The target is a saccharopine dehydrogenase NADP-binding domain-containing protein from Vagococcus fluvialis, possibly a single domain of it.

Target sequence: MKNKLLIIGGHGAVGSIILKDLIRKGIPESKIVIAGRNKEKMAAFIKKEKLAIDYLTLDIHQPVDKEVLKDIRMILMCIDQVGTEFVSELINLKIDYVDIYS

Starting antibody Fv, numbered sequentially along each chain: VH: QVHLVQSGAEVKEPGSSVTVSCKASGGSFSNNPISWVRQAPGQGLEWMGGIFPMFDYTTSAQRFQGRVTFTADESTTTVYMDLSSLRSDDTAVYYCARGDEDDLYYLLSGSYKYLASWGQGTLVTVSS VL: EIVMTQSPATLSLSSGERATLSCRASRSVDNYLAWYQQKPGQAPRLLIYDASNLATGFSARFAGSGSGTEFTLTISSLQSEDSAIYYCQQNYEPQSWTFGQGTKVEIK

Every structure and binding effect described here is predicted by computation, not measured.

## Trial 1: heavy-chain S109T and Y112F

Both substitutions fall in CDR-H3, where Ser109 grazes target Lys25 and Tyr112 hydrogen-bonds to its backbone. The variant is predicted to bind more weakly than the starting design, which remains the template. It cannot be placed reliably on the target. Losing the tyrosine hydroxyl may cost the hydrogen bond, though the added branch at position 109 could also be responsible.

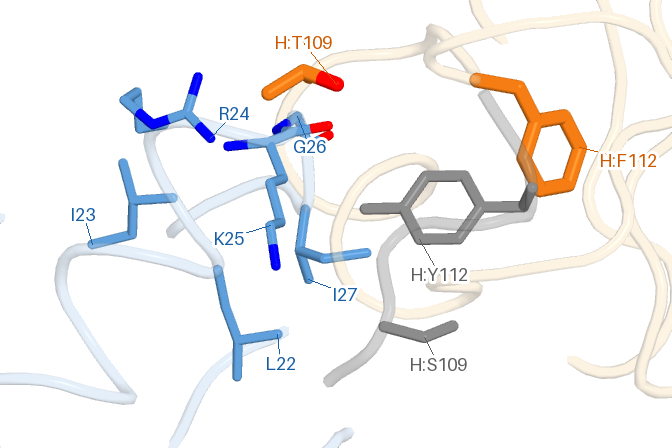
Heavy-chain S109T and Y112F, laid onto the earlier pose near target Arg24, Lys25 and Gly26, with old side chains gray, new ones orange and target residues blue. Here and below, any dashes link polar atoms that lie close in one sampled model; only those that persist from model to model count as bonds in the text.

## Trial 2: heavy-chain Y57M and L107Y

Tyr57 in CDR-H2 rests against target Pro28, and Leu107 in CDR-H3 against target Leu5 and Met74. With these substitutions, predicted binding turns sharply downward, and the template stands. No dependable pose emerges. Tyrosine may fit poorly into the nonpolar site that leucine occupies, and flexible methionine lacks a flat ring to lay against proline.

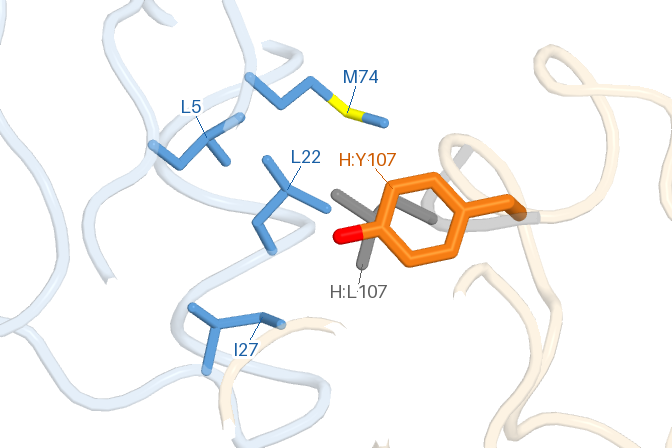
Heavy-chain L107Y with target Leu5, Leu22, Ile27 and Met74.

## Trial 3: heavy-chain G110S and light-chain E93D

Heavy-chain Gly110 in CDR-H3 only brushes target Lys25, and light-chain Glu93 in CDR-L3 has no consistent contact. Set against the template, the variant is a stronger predicted binder and takes its place. Neither new side chain adds a contact, but the backbone hydrogen bond to target Lys25 passes from heavy-chain Leu108 to Ser109. Serine, being less flexible than glycine, may settle the loop, although the two substitutions cannot be separated.

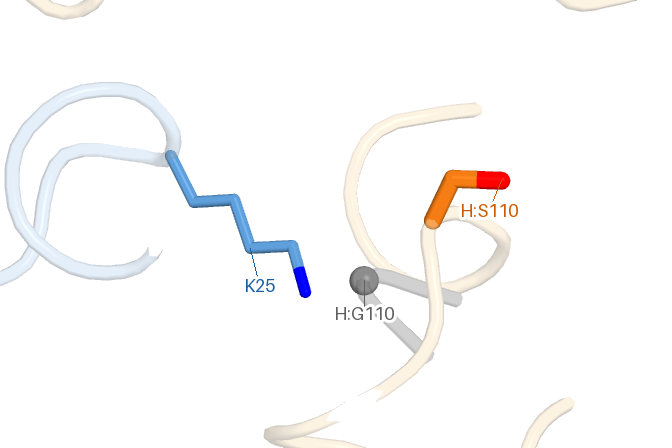
Heavy-chain G110S beside target Lys25.

## Trial 4: heavy-chain M54W and light-chain Y92Q

Heavy-chain Met54 in CDR-H2 lies against target Arg73 and Met74, while light-chain Tyr92 in CDR-L3 forms a backbone hydrogen bond with target Arg24. The pair is predicted to harm binding and is not kept. Trp54 retains target Arg73 but trades Met74 for Asn3 and Lys4, and Gln92 only skims Arg24. The large indole may be unable to follow methionine onto the nonpolar surface, and the lost hydrogen bond could add to the cost.

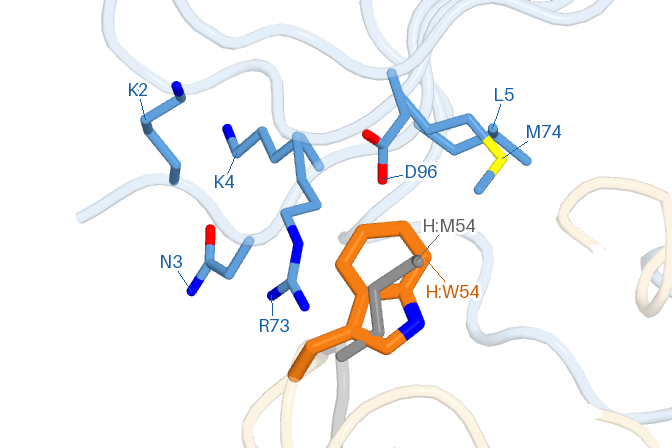
Heavy-chain M54W among target Asn3, Lys4, Arg73 and Met74.

## Trial 5: heavy-chain Y57F and K113E

Tyr57 contacts target Pro28, whereas Lys113 in CDR-H3 has no lasting partner. The antibody with both substitutions is a stronger predicted binder and becomes the template. Phe57 now reaches target Ile27 and Lys31 as well as Pro28, and Glu113 forms a salt bridge with target Arg24 while lying along Lys25. Heavy-chain Phe55 exchanges its packing against target Lys31 for Lys4 and Met74, and heavy-chain Asp56 gains a backbone hydrogen bond to Lys31. Both changes plausibly help: a ring without a hydroxyl can sit closer to nonpolar residues, and an acid complements two basic ones.

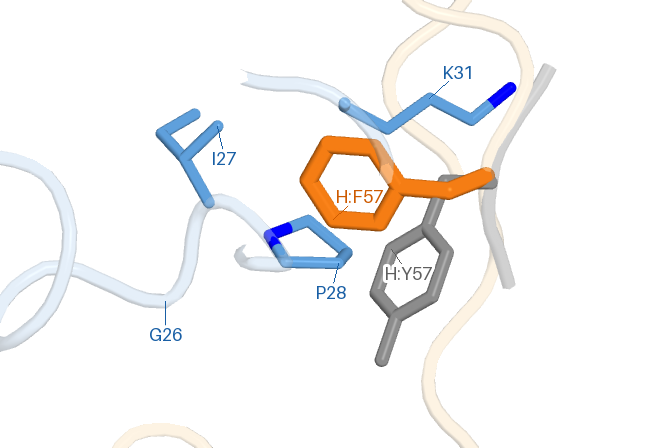
Heavy-chain Y57F with target Gly26, Ile27, Pro28 and Lys31.

## Trial 6: heavy-chain F55G and E113Y

Phe55 in CDR-H2 covers target Lys4, Leu5 and Met74 and makes a backbone hydrogen bond to Lys31. Glu113 pairs with target Arg24 and touches Lys25. Predicted binding falls steeply, so the template is unchanged. The variant has no trustworthy placement, perhaps because it gives up a large nonpolar anchor and a complementary charge at once.

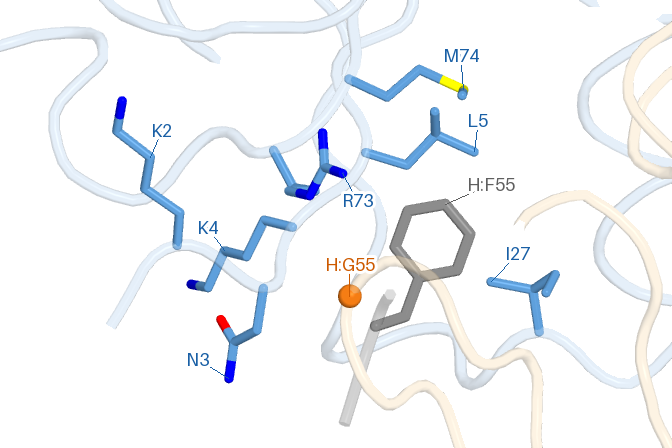
Heavy-chain F55G near target Lys4, Leu5, Ile27 and Met74.

## Trial 7: heavy-chain L104R and Y105P

In CDR-H3, Leu104 sits against target Met74, Asp96 and Val98. Tyr105 contacts target Val98 and Asp99, hydrogen-bonding to the backbone of the latter. Compared with the template, the variant is expected to bind more weakly and is set aside. Arg104 finds no stable partner despite the nearby aspartate, and Pro105 keeps only target Val98. Heavy-chain Glu74 gains a salt bridge to target Arg73, but several CDR-H2 contacts lapse. This stretch of target strand seems to reward nonpolar coverage more than charge pairing.

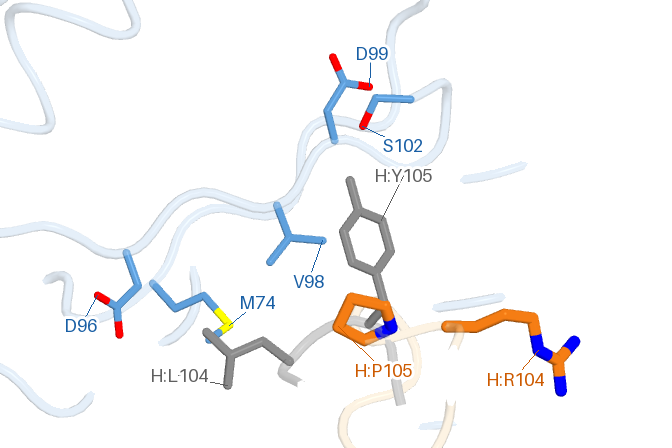
Heavy-chain L104R and Y105P with target Met74, Asp96, Val98 and Asp99.

## Trial 8: heavy-chain L104I and L108I

Leu104 meets target Met74, Asp96 and Val98, and Leu108, also in CDR-H3, meets Ile18 on a target helix. The substitutions are predicted to be very harmful to binding and are dropped. Ile104 merely grazes target Val98, Ile108 only brushes Ile18, Lys25 and Ile100, and CDR-H2 loses contacts too. Isoleucine matches leucine in size but branches nearer the backbone, so shape probably matters as much as hydrophobicity at one or both positions.

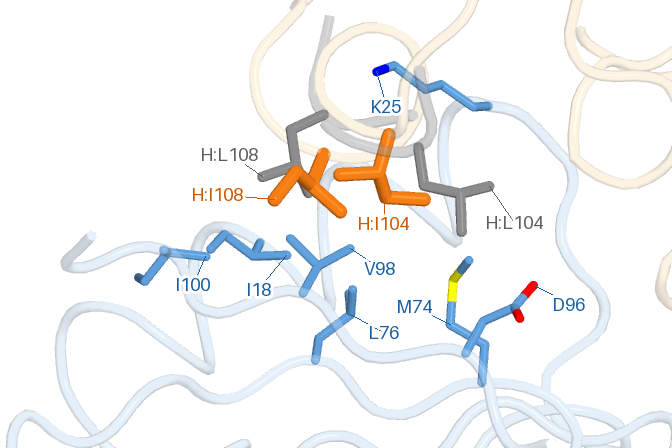
Heavy-chain L104I and L108I with target Ile18, Met74, Val98 and Ile100.

## Trial 9: heavy-chain Y105D and L108G

Tyr105 lies over target Val98 and Asp99, bonding to the Asp99 backbone, while Leu108 contacts target Ile18. This variant is a far weaker predicted binder than the template, which is retained. Its position on the target is unresolved. Aspartate would bring a negative charge toward target Asp99 and glycine would leave Ile18 uncovered, either of which could loosen the loop.

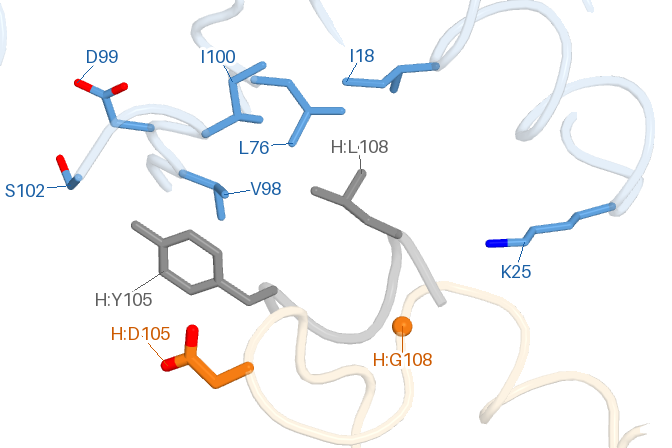
Heavy-chain Y105D and L108G, laid onto the earlier pose near target Ile18, Val98 and Asp99.

## Trial 10: heavy-chain F52L and E113T

Phe52 in CDR-H2 lightly touches target Ile27, and Glu113 engages target Arg24 and Lys25. The predicted effect on binding is strongly downward, and neither substitution is carried forward. Leu52 keeps the light contact and Thr113 still meets target Lys25, but the Arg24 salt bridge disappears. Contacts elsewhere are reshuffled, with heavy-chain Phe57 leaving target Ile27. The missing charge is a likely cause, consistent with trials 5 and 6, though the smaller residue at position 52 may contribute.

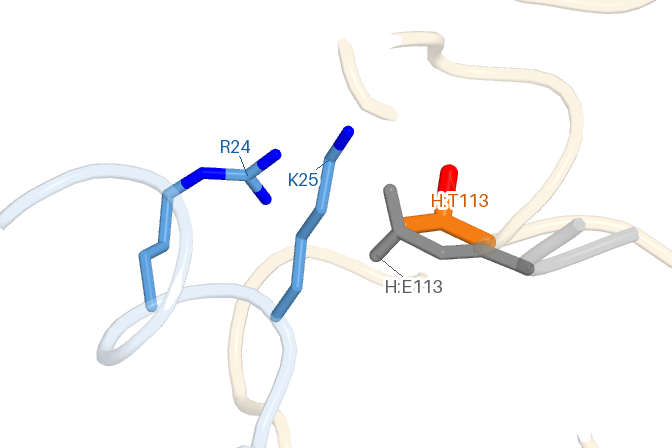
Heavy-chain E113T beside target Arg24 and Lys25.

## Trial 11: heavy-chain N32G and light-chain N91L

Heavy-chain Asn32 in CDR-H1 makes no regular contact, and light-chain Asn91 in CDR-L3 just reaches target Arg24. Measured against the template by prediction, the variant binds more strongly and replaces it. Gly32 remains out of contact, while Leu91 forms a backbone hydrogen bond with target Arg24. Because that bond does not use the leucine side chain, any benefit is probably indirect, perhaps through loop positioning.

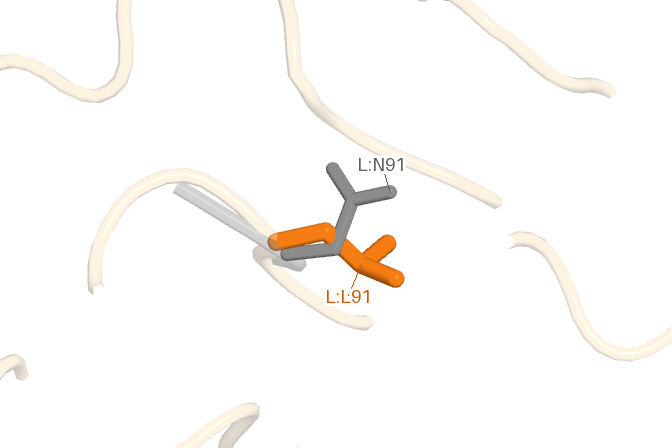
Light-chain N91L, with no target residue close enough to be drawn.

## Trial 12: heavy-chain S109N and light-chain P94Q

Heavy-chain Ser109 makes a backbone hydrogen bond to target Lys25, and light-chain Pro94 in CDR-L3 nestles against target Lys25 and Gly26. The pair is predicted to damage binding severely, leaving the template in place. Asn109 preserves its bond, and Gln94 contacts target Gly26 and bonds to its backbone but loses Lys25. Heavy-chain Phe55 also leaves target Lys4 and Met74, and heavy-chain Asp56 loses its bond to Lys31. Proline's rigidity or serine's small size may help seat the whole antibody in a way that an extra hydrogen bond cannot replace.

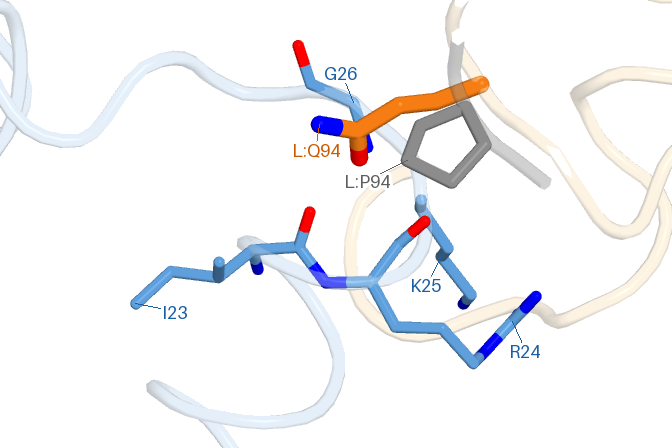
Light-chain P94Q with target Arg24, Lys25 and Gly26.

## Trial 13: heavy-chain Y105G and L107T

Tyr105 covers target Val98 and bonds to the Asp99 backbone. Leu107 fits among target Leu5, Leu22 and Met74, with a backbone hydrogen bond to Lys25. The doubly substituted antibody is a much weaker predicted binder and is discarded. Gly105 loses contact and Thr107 scarcely reaches target Met74. Heavy-chain Ser110 and Glu113 gain polar interactions with target Lys25, but these apparently cannot make up for the nonpolar surface left exposed.

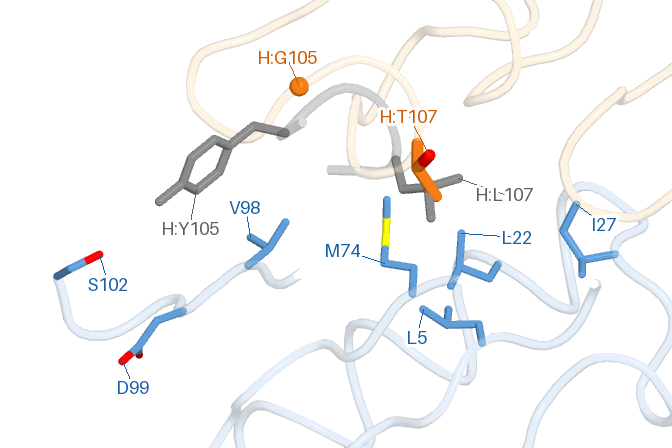
Heavy-chain Y105G and L107T with target Leu5, Leu22, Met74 and Val98.

## Trial 14: heavy-chain M54D and L107S

Met54 leans on target Arg73 and Met74, while Leu107 contacts target Leu5, Leu22 and Met74 and bonds to Lys25. Modelled binding drops sharply, and the template holds. Asp54 forms a salt bridge with target Arg73 but gives up Met74, and Ser107 retains only a faint contact with Lys25. As in trial 13, a small polar residue at position 107 probably leaves the hydrophobic site unfilled, and a new charge pair does not compensate.

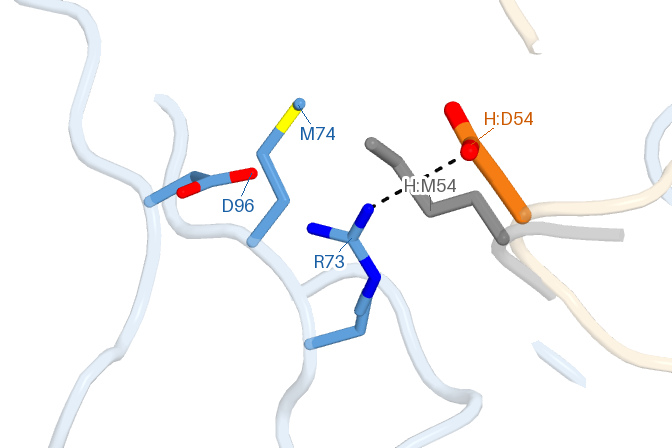
Heavy-chain M54D with target Arg73, Met74 and Asp96.

## Trial 15: heavy-chain Y106F and A116G

Both positions are in CDR-H3, where Tyr106 rests on target Met74 and Ala116 makes no sustained contact. Relative to the template, the variant is a stronger predicted binder, and it is adopted. Phe106 touches target Met74 only lightly, Gly116 stays clear, and heavy-chain Leu107 extends to target Leu76. Heavy-chain Ser30 and Tyr105 lose their hydrogen bonds, and Phe55 loses target Met74. A deeper seating of Leu107 may help, but the contacts do not clearly explain the gain.

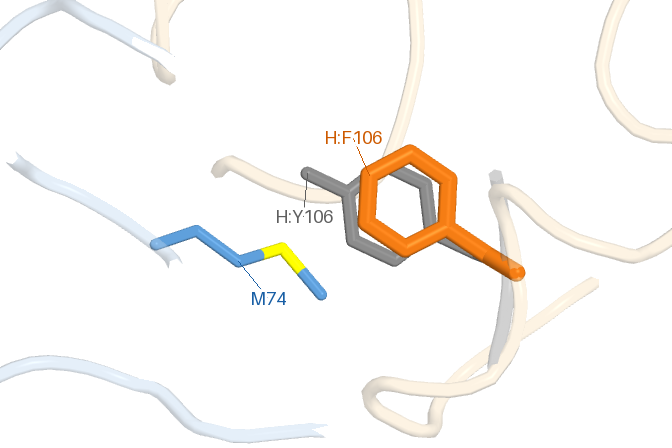
Heavy-chain Y106F beside target Met74.

## Trial 16: heavy-chain F57Y and L107R

Phe57 spans target Gly26, Ile27 and Pro28, and Leu107 is surrounded by target Leu5, Leu22, Met74 and Leu76. These substitutions are predicted to be highly detrimental to binding and are not retained. The pose shifts, with Arg107 out of the hydrophobic site and just grazing target Ile100 and Ser102, and Tyr57 keeping only Pro28. Burying a charge among those nonpolar residues would be costly, which probably drives the rearrangement.

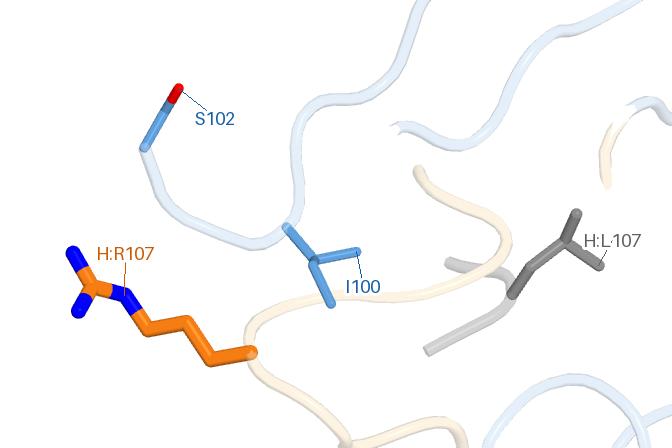
Heavy-chain L107R near target Ile100 and Ser102, with the old binder laid onto the new pose.

## Trial 17: heavy-chain F55N and S110W

Phe55 lies against target Lys4, Leu5 and Ile27 and makes a backbone hydrogen bond to Lys31, while Ser110 skims target Lys25. The variant is expected to bind far more weakly than the template, which stays. No credible pose is found. Asparagine cannot supply the ring's nonpolar surface, and tryptophan may crowd a turn that accommodates glycine or serine.

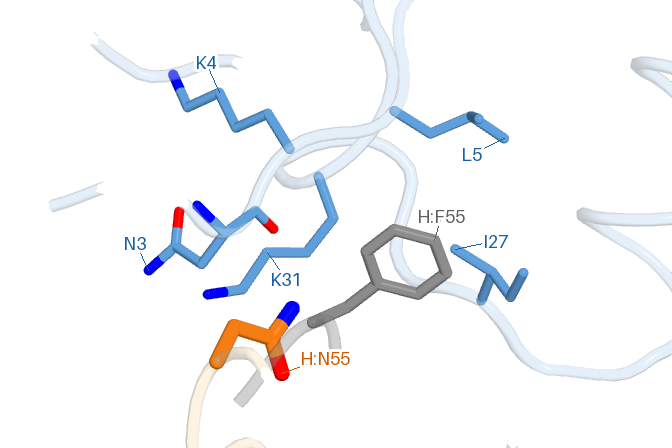
Heavy-chain F55N, laid onto the earlier pose near target Lys4, Leu5, Ile27 and Lys31.

## Trial 18: heavy-chain F55Y and F57Y

Each substitution adds a hydroxyl to a CDR-H2 ring. Phe55 contacts target Lys4, Leu5 and Ile27 and bonds to Lys31, and Phe57 covers target Gly26, Ile27 and Pro28. Predicted binding moves steeply downward, and the template is kept. Tyr55 leaves target Lys4 for Pro28 and Lys31, while Tyr57 again holds only Pro28. Some contacts appear elsewhere, but heavy-chain Asp56 loses its bond to target Lys31 and heavy-chain Leu108 loses Ile18 and Ile100. The hydroxyls probably keep the rings from settling onto this largely nonpolar surface.

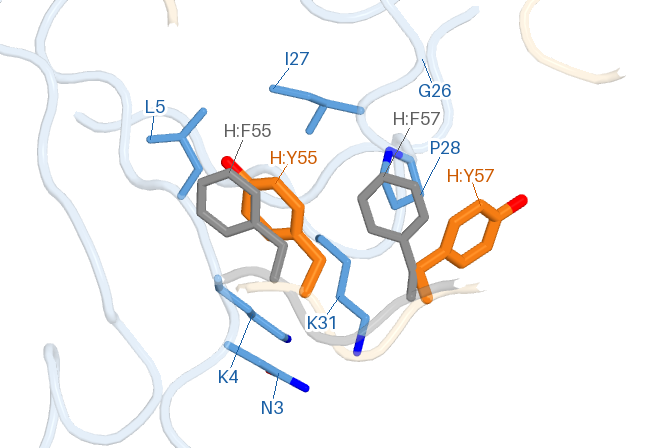
Heavy-chain F55Y and F57Y with target Lys4, Leu5, Ile27, Pro28 and Lys31.

## The final design

The best design is the template from trial 15. It carries heavy-chain N32G, Y57F, Y106F, G110S, K113E and A116G with light-chain N91L and E93D. It is predicted to bind far better than the starting antibody, and its interface is modelled with confidence.

Final sequence: VH: QVHLVQSGAEVKEPGSSVTVSCKASGGSFSNGPISWVRQAPGQGLEWMGGIFPMFDFTTSAQRFQGRVTFTADESTTTVYMDLSSLRSDDTAVYYCARGDEDDLYFLLSSSYEYLGSWGQGTLVTVSS VL: EIVMTQSPATLSLSSGERATLSCRASRSVDNYLAWYQQKPGQAPRLLIYDASNLATGFSARFAGSGSGTEFTLTISSLQSEDSAIYYCQQLYDPQSWTFGQGTKVEIK

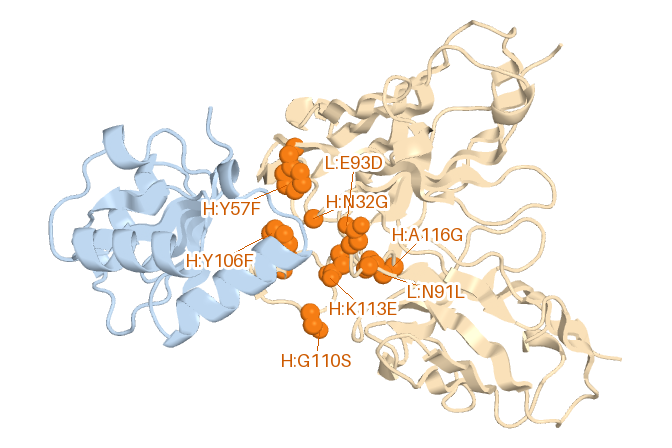
The final complex, with the target pale blue, the binder pale orange and side chains that differ from the start as orange spheres.

## What the target wants from a binder

Since substitutions come in pairs, preferences at individual positions are inferences. The predictions favor nonpolar side chains of the right shape in CDR-H3. Heavy-chain Leu107 fills the site formed by target Leu5, Leu22, Met74 and Leu76, and every variant replacing it fares far worse. Around it, heavy-chain Leu104 meets target Asp96, Tyr105 covers Val98, and Leu108 contacts Ile18 and Ile100.

In CDR-H2, the predictions favor phenylalanine at heavy-chain positions 55 and 57, over target Lys4 and Leu5 and the Gly26 to Pro28 loop, with flexible Met54 against target Arg73 and Met74. At target Arg24 and Lys25, they favor an acid at heavy-chain position 113, serines at 109 and 110, and Tyr112 alongside, supported by light-chain Tyr32 and Pro94.

They disfavor charged or small polar residues at the nonpolar positions, hydroxyls on the rings at heavy-chain 55 and 57, isoleucine in place of the leucines at 104 and 108, and bulk in the turn at 109 and 110. Above all, they disfavor buying a hydrogen bond or salt bridge at the cost of hydrophobic packing.